Antibody variants against a MerR-type helix-turn-helix protein

A helix-borne phenylalanine, flanked by an arginine and a tyrosine, marks the site on this target, an HTH merR-type domain-containing protein from Actinomycetota. The surrounding surface is mostly helical and rich in arginine, and the binder is an antibody Fv. All structures and binding changes here are computed by a model, not measured.

Target sequence: MVEVKVADGLTVGQVAEASGVAASAVRFYGQHGLISSVRTSGNQRRFGPDAACRVKVARVSQRIGLTVAEVAAVLAELPSDPTPADWGRVHDALVAEAEARIGDLRTQLQLLSSGELLCQL

Starting design: VH: QVQLVQSGAEVKKPGSSVKVSCKASGGTFSKFIVHWVRQAPGQGLEWMGEIDSEYGETDYNQRFKGRVTITADESTSTAYMELSSLRSEDTAVYYCARPRKDSLAAILDIWGQGTLVTVSS VL: DIVMTQTPLSLSVTPGQPASISCRSSQSLLDISGGSMLHWYLQKPGQSPQLLIYEASNRASGVPDRFSGSGSGTDFTLKISRVEAEDVGVYYCMQSKKDPFTFGQGTKLEIK

Backbone model:
Amino acid sequence: MVEVKVADGLTVGQVAEASGVAASAVRFYGQHGLISSVRTSGNQRRFGPDAACRVKVARVSQRIGLTVAEVAAVLAELPSDPTPADWGRVHDALVAEAEARIGDLRTQLQLLSSGELLCQL
Amino acid sequence: QVQLVQSGAEVKKPGSSVKVSCKASGGTFSKFIVHWVRQAPGQGLEWMGEIDSEYGETDYNQRFKGRVTITADESTSTAYMELSSLRSEDTAVYYCARPRKDSLAAILDIWGQGTLVTVSS
Amino acid sequence: DIVMTQTPLSLSVTPGQPASISCRSSQSLLDISGGSMLHWYLQKPGQSPQLLIYEASNRASGVPDRFSGSGSGTDFTLKISRVEAEDVGVYYCMQSKKDPFTFGQGTKLEIK
Repeated sequence: MVEVKVADGLTVGQVAEASGVAASAVRFYGQHGLISSVRTSGNQRRFGPDAACRVKVARVSQRIGLTVAEVAAVLAELPSDPTPADWGRVHDALVAEAEARIGDLRTQLQLLSSGELLCQL
Repeated sequence: QVQLVQSGAEVKKPGSSVKVSCKASGGTFSKFIVHWVRQAPGQGLEWMGEIDSEYGETDYNQRFKGRVTITADESTSTAYMELSSLRSEDTAVYYCARPRKDSLAAILDIWGQGTLVTVSS
Repeated sequence: DIVMTQTPLSLSVTPGQPASISCRSSQSLLDISGGSMLHWYLQKPGQSPQLLIYEASNRASGVPDRFSGSGSGTDFTLKISRVEAEDVGVYYCMQSKKDPFTFGQGTKLEIK
């Protein structure tokens, strides 16, 4: 028989271990629709092979400052079996968003560094 | 905006069980994650476990293994914690807590008012 | 389980003066993002715990800017730049990196 997979997908605990977060966080991201799961015939929750990667994207996106809705939108562009090219697009979107936020901060820094008090502008 | 309202204080005899409720108020939601935390008099905080209402999945602190049961009713937005085989050292305030829906941090931000359970003969 | 150790366990502060509370974890609380899964709570007398700081340094909504958190990995600090009467209570650090979630022993802050 071919290699036996864990019940056609990953458990919450396996996703947690692979992504380096507590099971609680995996469940929380599932409820936000950032990762998807199915119920088996035995009513057990199973996640696709890309679940740990989606969790990691959510963690990094939070650090960049994306909202839950923004992260969900980025991840919703992914097909059910993402290719390396699909992940490349997610990476590029996150880089672009991070760079936009850096640009905004640099603009505010230039305003503050102008030598004028904000109340006098 | 969402508040968690817990059931009232209870006095129990050793060996009995207690079931504490935690209901979301000030909003509606069908899917939720609720954690239970207790605090013995003059003591610190102790995490007891959590439930994911969507899948009925629970995680328990191993310290309470076999004595704690956490359940949820999505139709009433209510979670329950039942602690069996009560002992005098189970005298504590029992809190429910949940993460905010709009945060990717998956942390305990919203807390109920607490339910005092006193176990005495 | 991850052990959380707070120091001091008790702190008496003159109003207007700073306060500093240390929290150390037995294991690293870092995740893939470089954030630390360490949070600070205040329990005022007779009240439920309330979140002050999440992920080491982010103030929760409605928390005054005199509260700040710092640190990474295993060593963390909560600072209050100017203690006010309403800051009285017990401060707890808590980790959410691994199950079971665990709290420090608490630091009781009193006004002197």

Numbering runs sequentially along each chain, not by an antibody scheme.

The first variant pairs heavy-chain K31G with K101V and scores level with the starting design, which remains the working design. Heavy-chain G31 makes a backbone hydrogen bond to target Q31, and V101 keeps the one to target H32. Neither bond needs a lysine side chain, which may explain the tolerance.

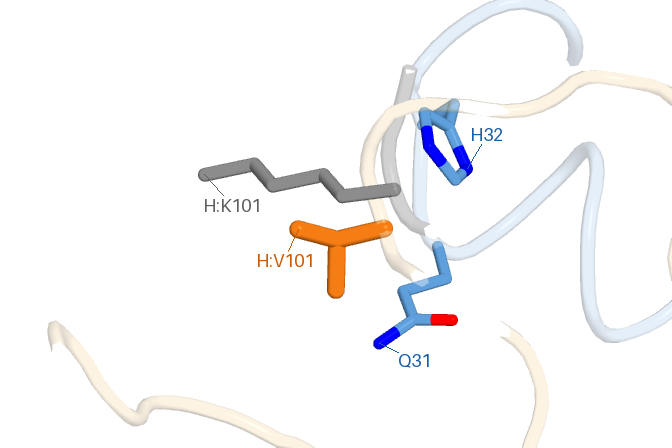
Heavy-chain K101V, with the old side chain in gray, the new one in orange, and target Q31 and H32 in blue. Here and below, any dashes link polar atoms that lie close in one sampled model; a bond that most other predictions lack is treated as absent in the text.

Light-chain M37F, in CDR-L1, is predicted to strengthen binding and is carried forward. Methionine lies against target R59; phenylalanine keeps that contact and also reaches target V21. The broad ring probably covers the valine and the arginine's nonpolar stem more fully.

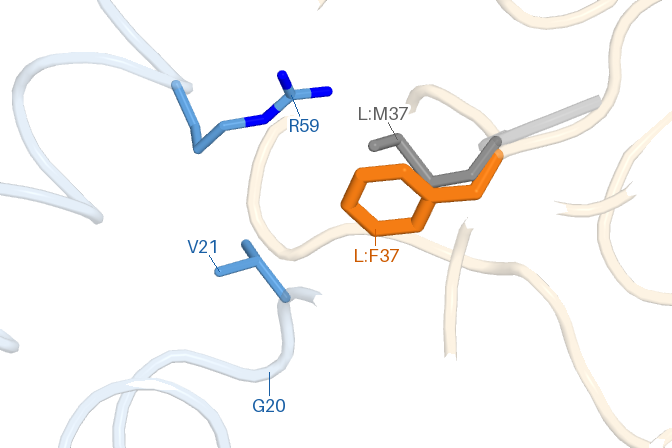
Light-chain M37F beside target G20, V21 and R59.

Heavy-chain A106M with light-chain G35A and D99N scores above the working design, and all three swaps stay. In CDR-H3, methionine extends alanine's contact with target A25 and F28 to S24. In CDR-L3, asparagine hydrogen-bonds to target S24, including its backbone, where aspartate only grazed A22 and A23. Light-chain A35 remains peripheral. Both better packing and better polar pairing could contribute.

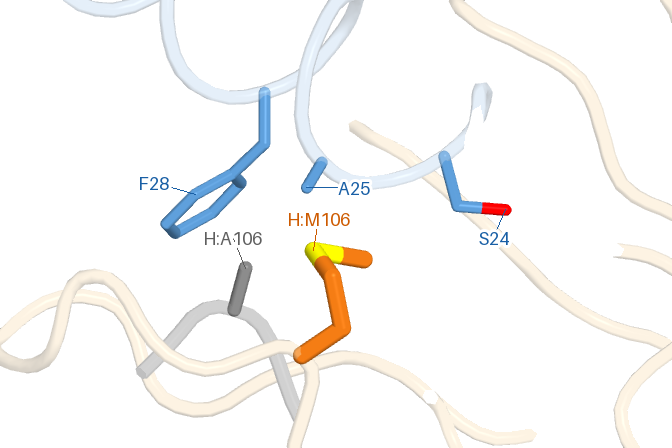
Heavy-chain A106M beside target S24, A25 and F28.

Heavy-chain P99L with A105D scores far below the working design. The original proline rests on target F28 and the alanine skims target R59. The model cannot place this variant reliably, so contacts cannot explain the drop.

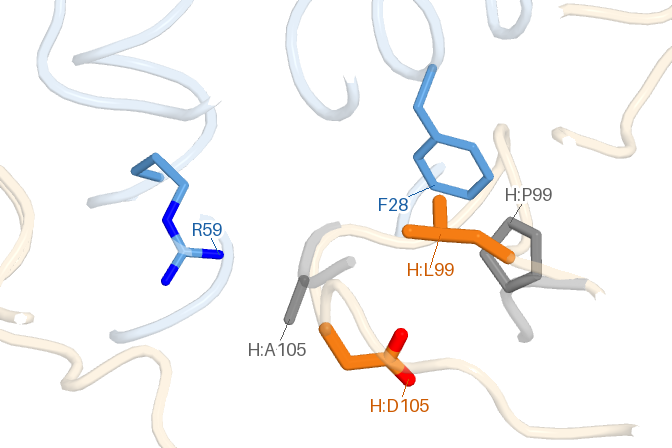
Heavy-chain P99L and A105D laid onto the earlier pose, near target F28 and R59.

Heavy-chain P99V with light-chain N99Y is much less likely to bind, by the model. It removes the proline against target F28 and the asparagine bonded to target S24, and again no dependable pose emerges. Both variants lacking this proline fare badly, hinting that it shapes CDR-H3, though neither isolates it.

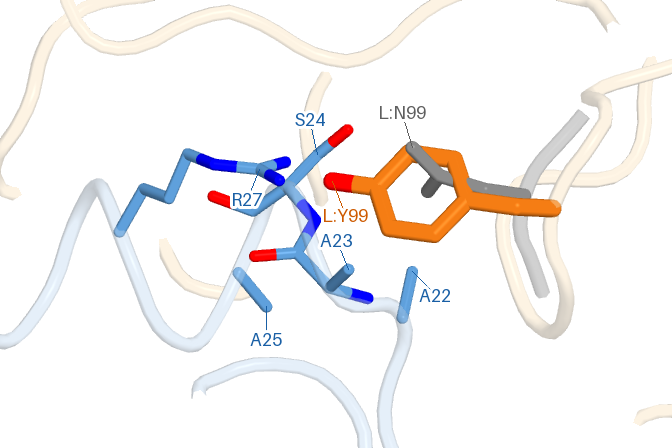
Light-chain N99Y laid onto the earlier pose, near target A22, S24 and R27.

Heavy-chain K31I with L104K is predicted to bind more weakly. Heavy-chain L104, in CDR-H3, nestles among target F28, Y29, L34, A58, Q62 and V68, whereas lysine merely brushes R59 and Q62. A positive charge probably suits this largely nonpolar pocket poorly. Heavy-chain I31 also loses contact with target Q31.

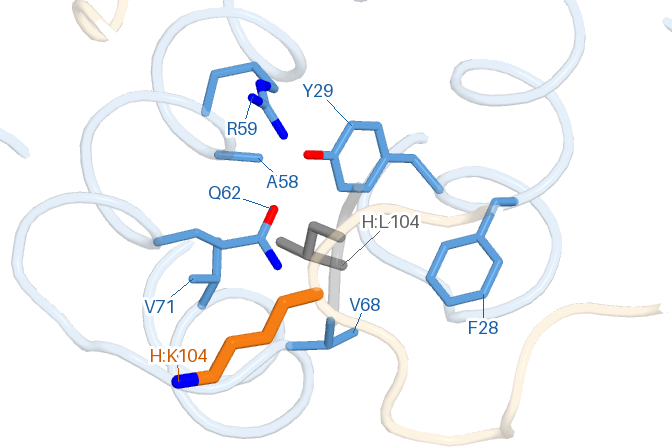
Heavy-chain L104K among target F28, Y29, R59, Q62 and V68.

Together, heavy-chain I33V and Y55P are predicted to weaken binding. In CDR-H1, the shorter valine gives up isoleucine's close fit against target R27, F28 and Q31. In CDR-H2, proline keeps tyrosine's contact with target R39 but not R45. Either loss of coverage could matter.

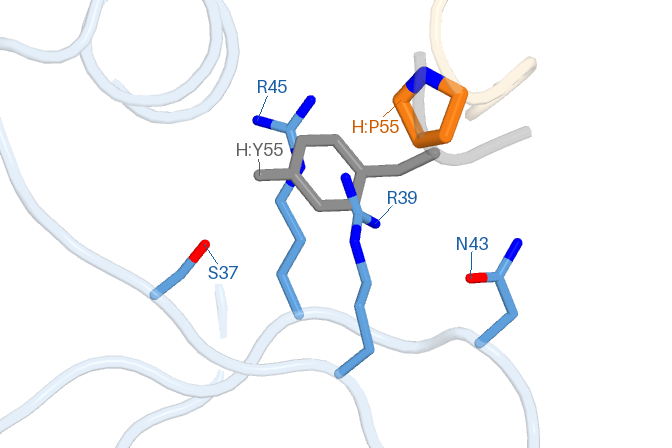
Heavy-chain Y55P near target S37, R39 and R45.

A variant combining heavy-chain E50H and L104I with light-chain D31E scores far below the working design. Histidine still hydrogen-bonds to target S24 but trades the salt bridge with R27 for a hydrogen bond. Isoleucine misses target L34, A58 and V68 and loses leucine's backbone hydrogen bonds. Light-chain E31 preserves the salt bridge to target R59, so the heavy-chain swaps are the likelier causes.

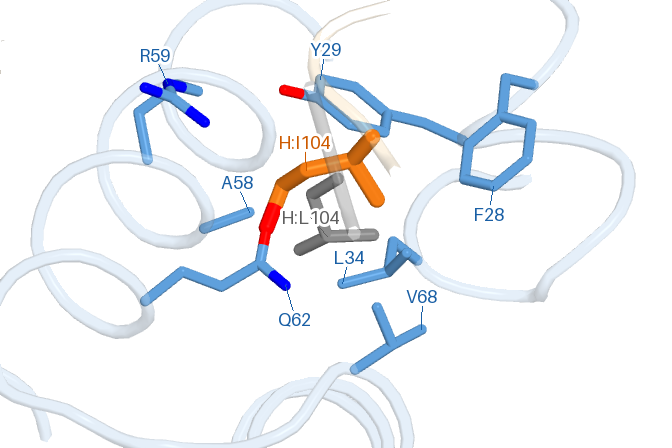
Heavy-chain L104I among target Y29, L34, A58 and V68.

With heavy-chain I33L and light-chain S96A, the antibody is predicted to bind more tightly, and both swaps join the working design. Leucine keeps isoleucine's packing against target R27 and F28, while heavy-chain D52 takes over against target Q31. Light-chain position 96 only grazes target A22 either way. Target S24 gains a hydrogen bond from heavy-chain H35 and loses one from light-chain N99. These small exchanges do not clearly explain the gain.

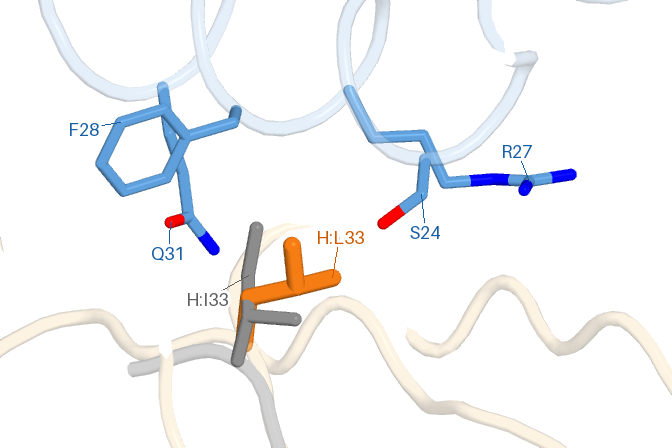
Heavy-chain I33L beside target R27, F28 and Q31.

Heavy-chain L104W, on its own, is predicted to weaken binding greatly. Tryptophan touches target F28, Y29, Q62 and V68 but loses L34 and A58, along with the backbone hydrogen bonds to Y29, R59 and Q62. The ring appears too bulky to settle where leucine does, so being hydrophobic is probably not enough.

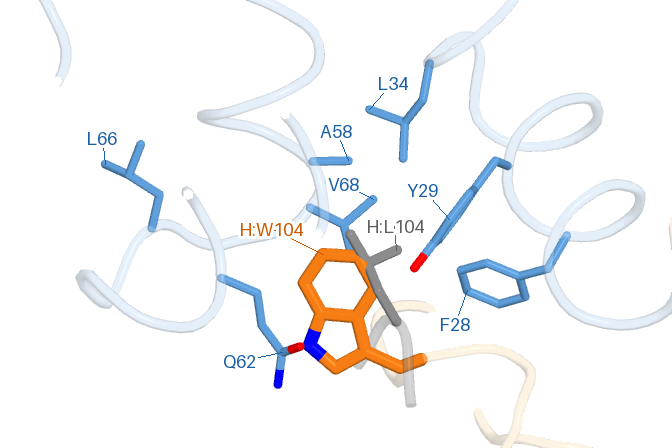
Heavy-chain L104W among target F28, Y29, L34, A58 and Q62.

Heavy-chain K101V with light-chain G34D leaves predicted binding about the same and is not kept. Valine, like lysine, only skims target F28, H32 and V68. Aspartate loses glycine's backbone hydrogen bond to target R63, which suggests that this bond is dispensable.

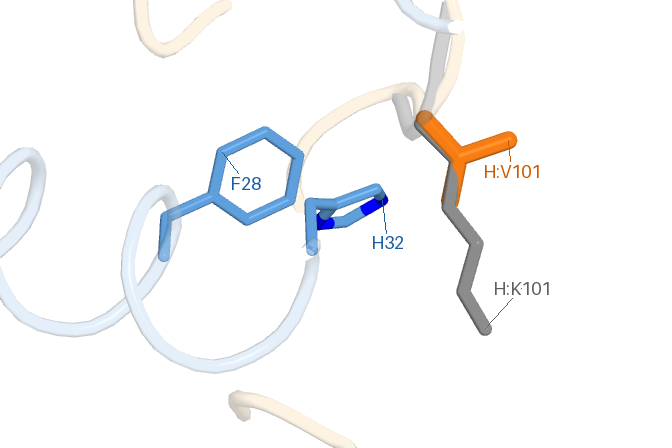
Heavy-chain K101V near target F28 and H32.

Heavy-chain L104V with light-chain K97R is predicted to bind far more weakly. Arginine preserves lysine's hydrogen bonds to the backbone of target G20 and A22. Valine, however, loses target L34, A58 and V68 and the hydrogen bond to Y29. Like isoleucine, it branches close to the backbone, a shape that may keep it out of the pocket.

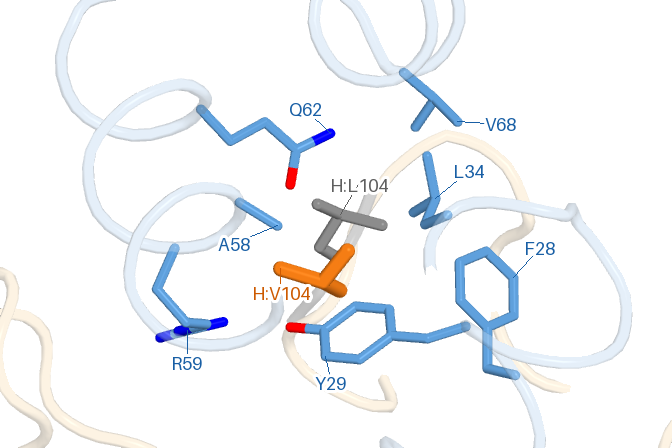
Heavy-chain L104V among target Y29, L34, A58 and V68.

Light-chain G34D with F101L scores far below the working design. Aspartate again loses the bond to target R63. In CDR-L3, leucine scarcely reaches target S24, which phenylalanine presses against, and heavy-chain H35 loses its bond to that serine. Because G34D was tolerated in another pairing, the missing ring is the likelier cause.

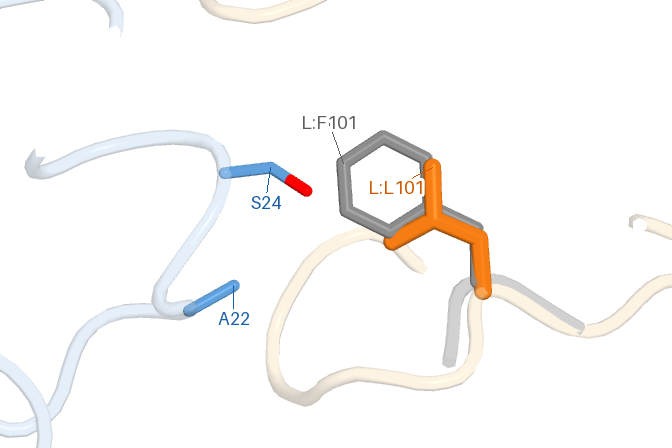
Light-chain F101L near target A22 and S24.

Heavy-chain L33V and R100Q with light-chain F101S make binding much less likely, by the model. Valine retains only a glancing contact with target R27, glutamine loses arginine's slight touch on F28, and serine leaves target S24. The whole pose shifts, perhaps because supports on both chains shrink at once.

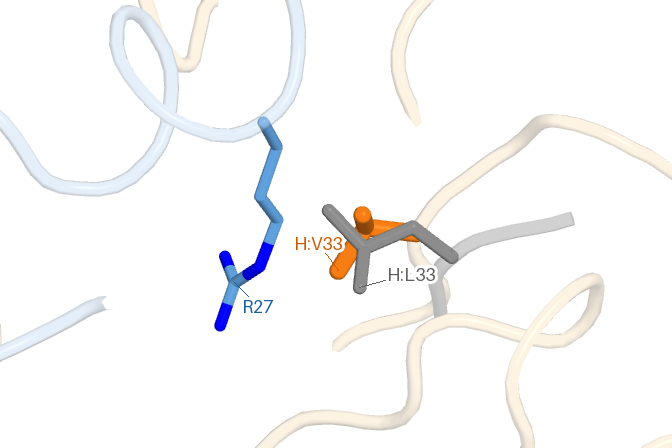
Heavy-chain L33V near target R27, with the old binder laid onto the new pose.

Heavy-chain L33I with E57P is predicted to weaken binding sharply. Isoleucine here loses target R27 and F28 and only brushes Q31. Proline removes glutamate's salt bridge to target R27 and may also distort CDR-H2.

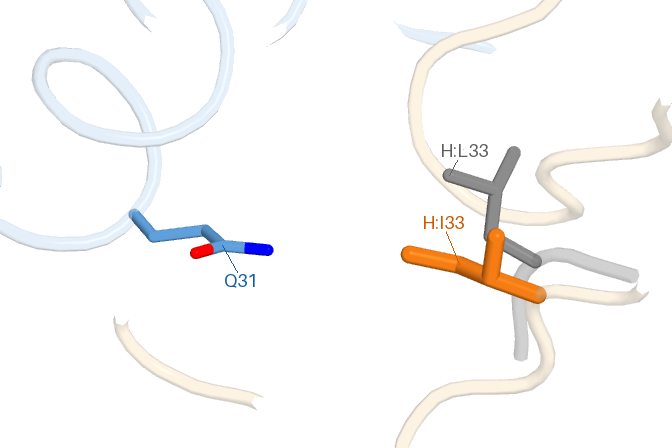
Heavy-chain L33I near target Q31, with the old binder laid onto the new pose.

Heavy-chain L33I with K101P scores about even with the working design, which stays unchanged. Isoleucine now covers target R27, F28 and Q31, and proline makes a backbone hydrogen bond to target H32, which lysine only skimmed. Either leucine or isoleucine seems to serve, pointing to heavy-chain E57P as the cause of the preceding drop.

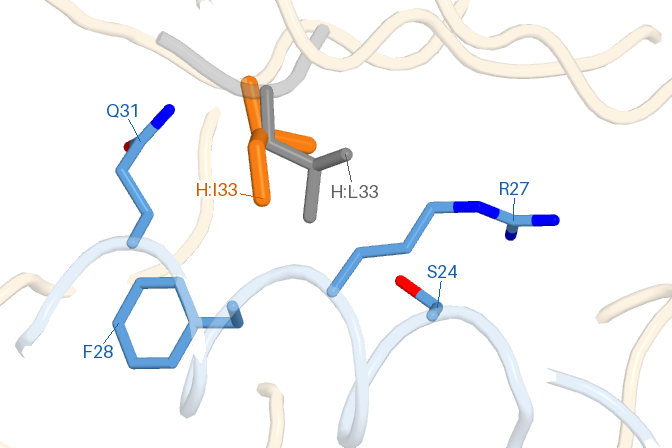
Heavy-chain L33I beside target S24, R27, F28 and Q31.

The best design carries heavy-chain I33L and A106M with light-chain G35A, M37F, S96A and D99N. It scores far above the start, and its interface is predicted with confidence.

Final design: VH: QVQLVQSGAEVKKPGSSVKVSCKASGGTFSKFLVHWVRQAPGQGLEWMGEIDSEYGETDYNQRFKGRVTITADESTSTAYMELSSLRSEDTAVYYCARPRKDSLAMILDIWGQGTLVTVSS VL: DIVMTQTPLSLSVTPGQPASISCRSSQSLLDISGASFLHWYLQKPGQSPQLLIYEASNRASGVPDRFSGSGSGTDFTLKISRVEAEDVGVYYCMQAKKNPFTFGQGTKLEIK

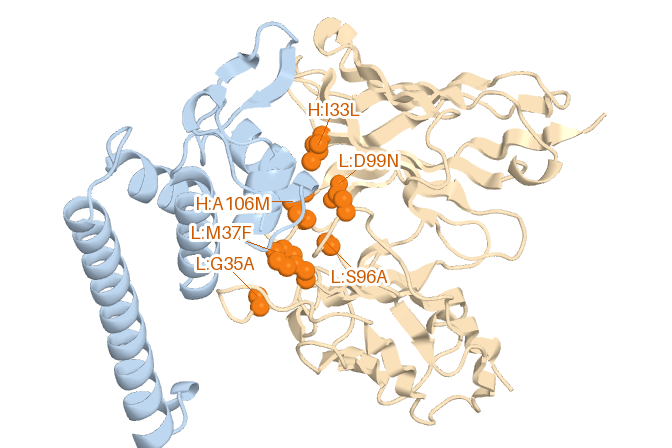
The final complex, with the target in pale blue, the binder in pale orange, and side chains changed from the start as orange spheres.

The predictions favor leucine at heavy-chain 104, seated among target Y29, L34, A58 and V68. Variants with lysine, isoleucine, valine or tryptophan there all score lower, though only tryptophan is tested alone. Around target F28, they favor heavy-chain P99, M106 and either leucine or isoleucine at 33. Aromatic rings suit light-chain 37, against target V21 and R59, and light-chain 101, against target S24, whose backbone also pairs with light-chain N99.

The favored designs meet the target's arginines with acids: heavy-chain E50, E57 and D59 for R27, heavy-chain D52 for R45, and light-chain D31 and E55 for R59. Heavy-chain 101 and light-chain 34 appear to have room for change. Largely on the evidence of combined swaps, the predictions argue against replacing heavy-chain P99 or E50, putting proline at heavy-chain 55 or 57, and shrinking heavy-chain 33 or light-chain 101.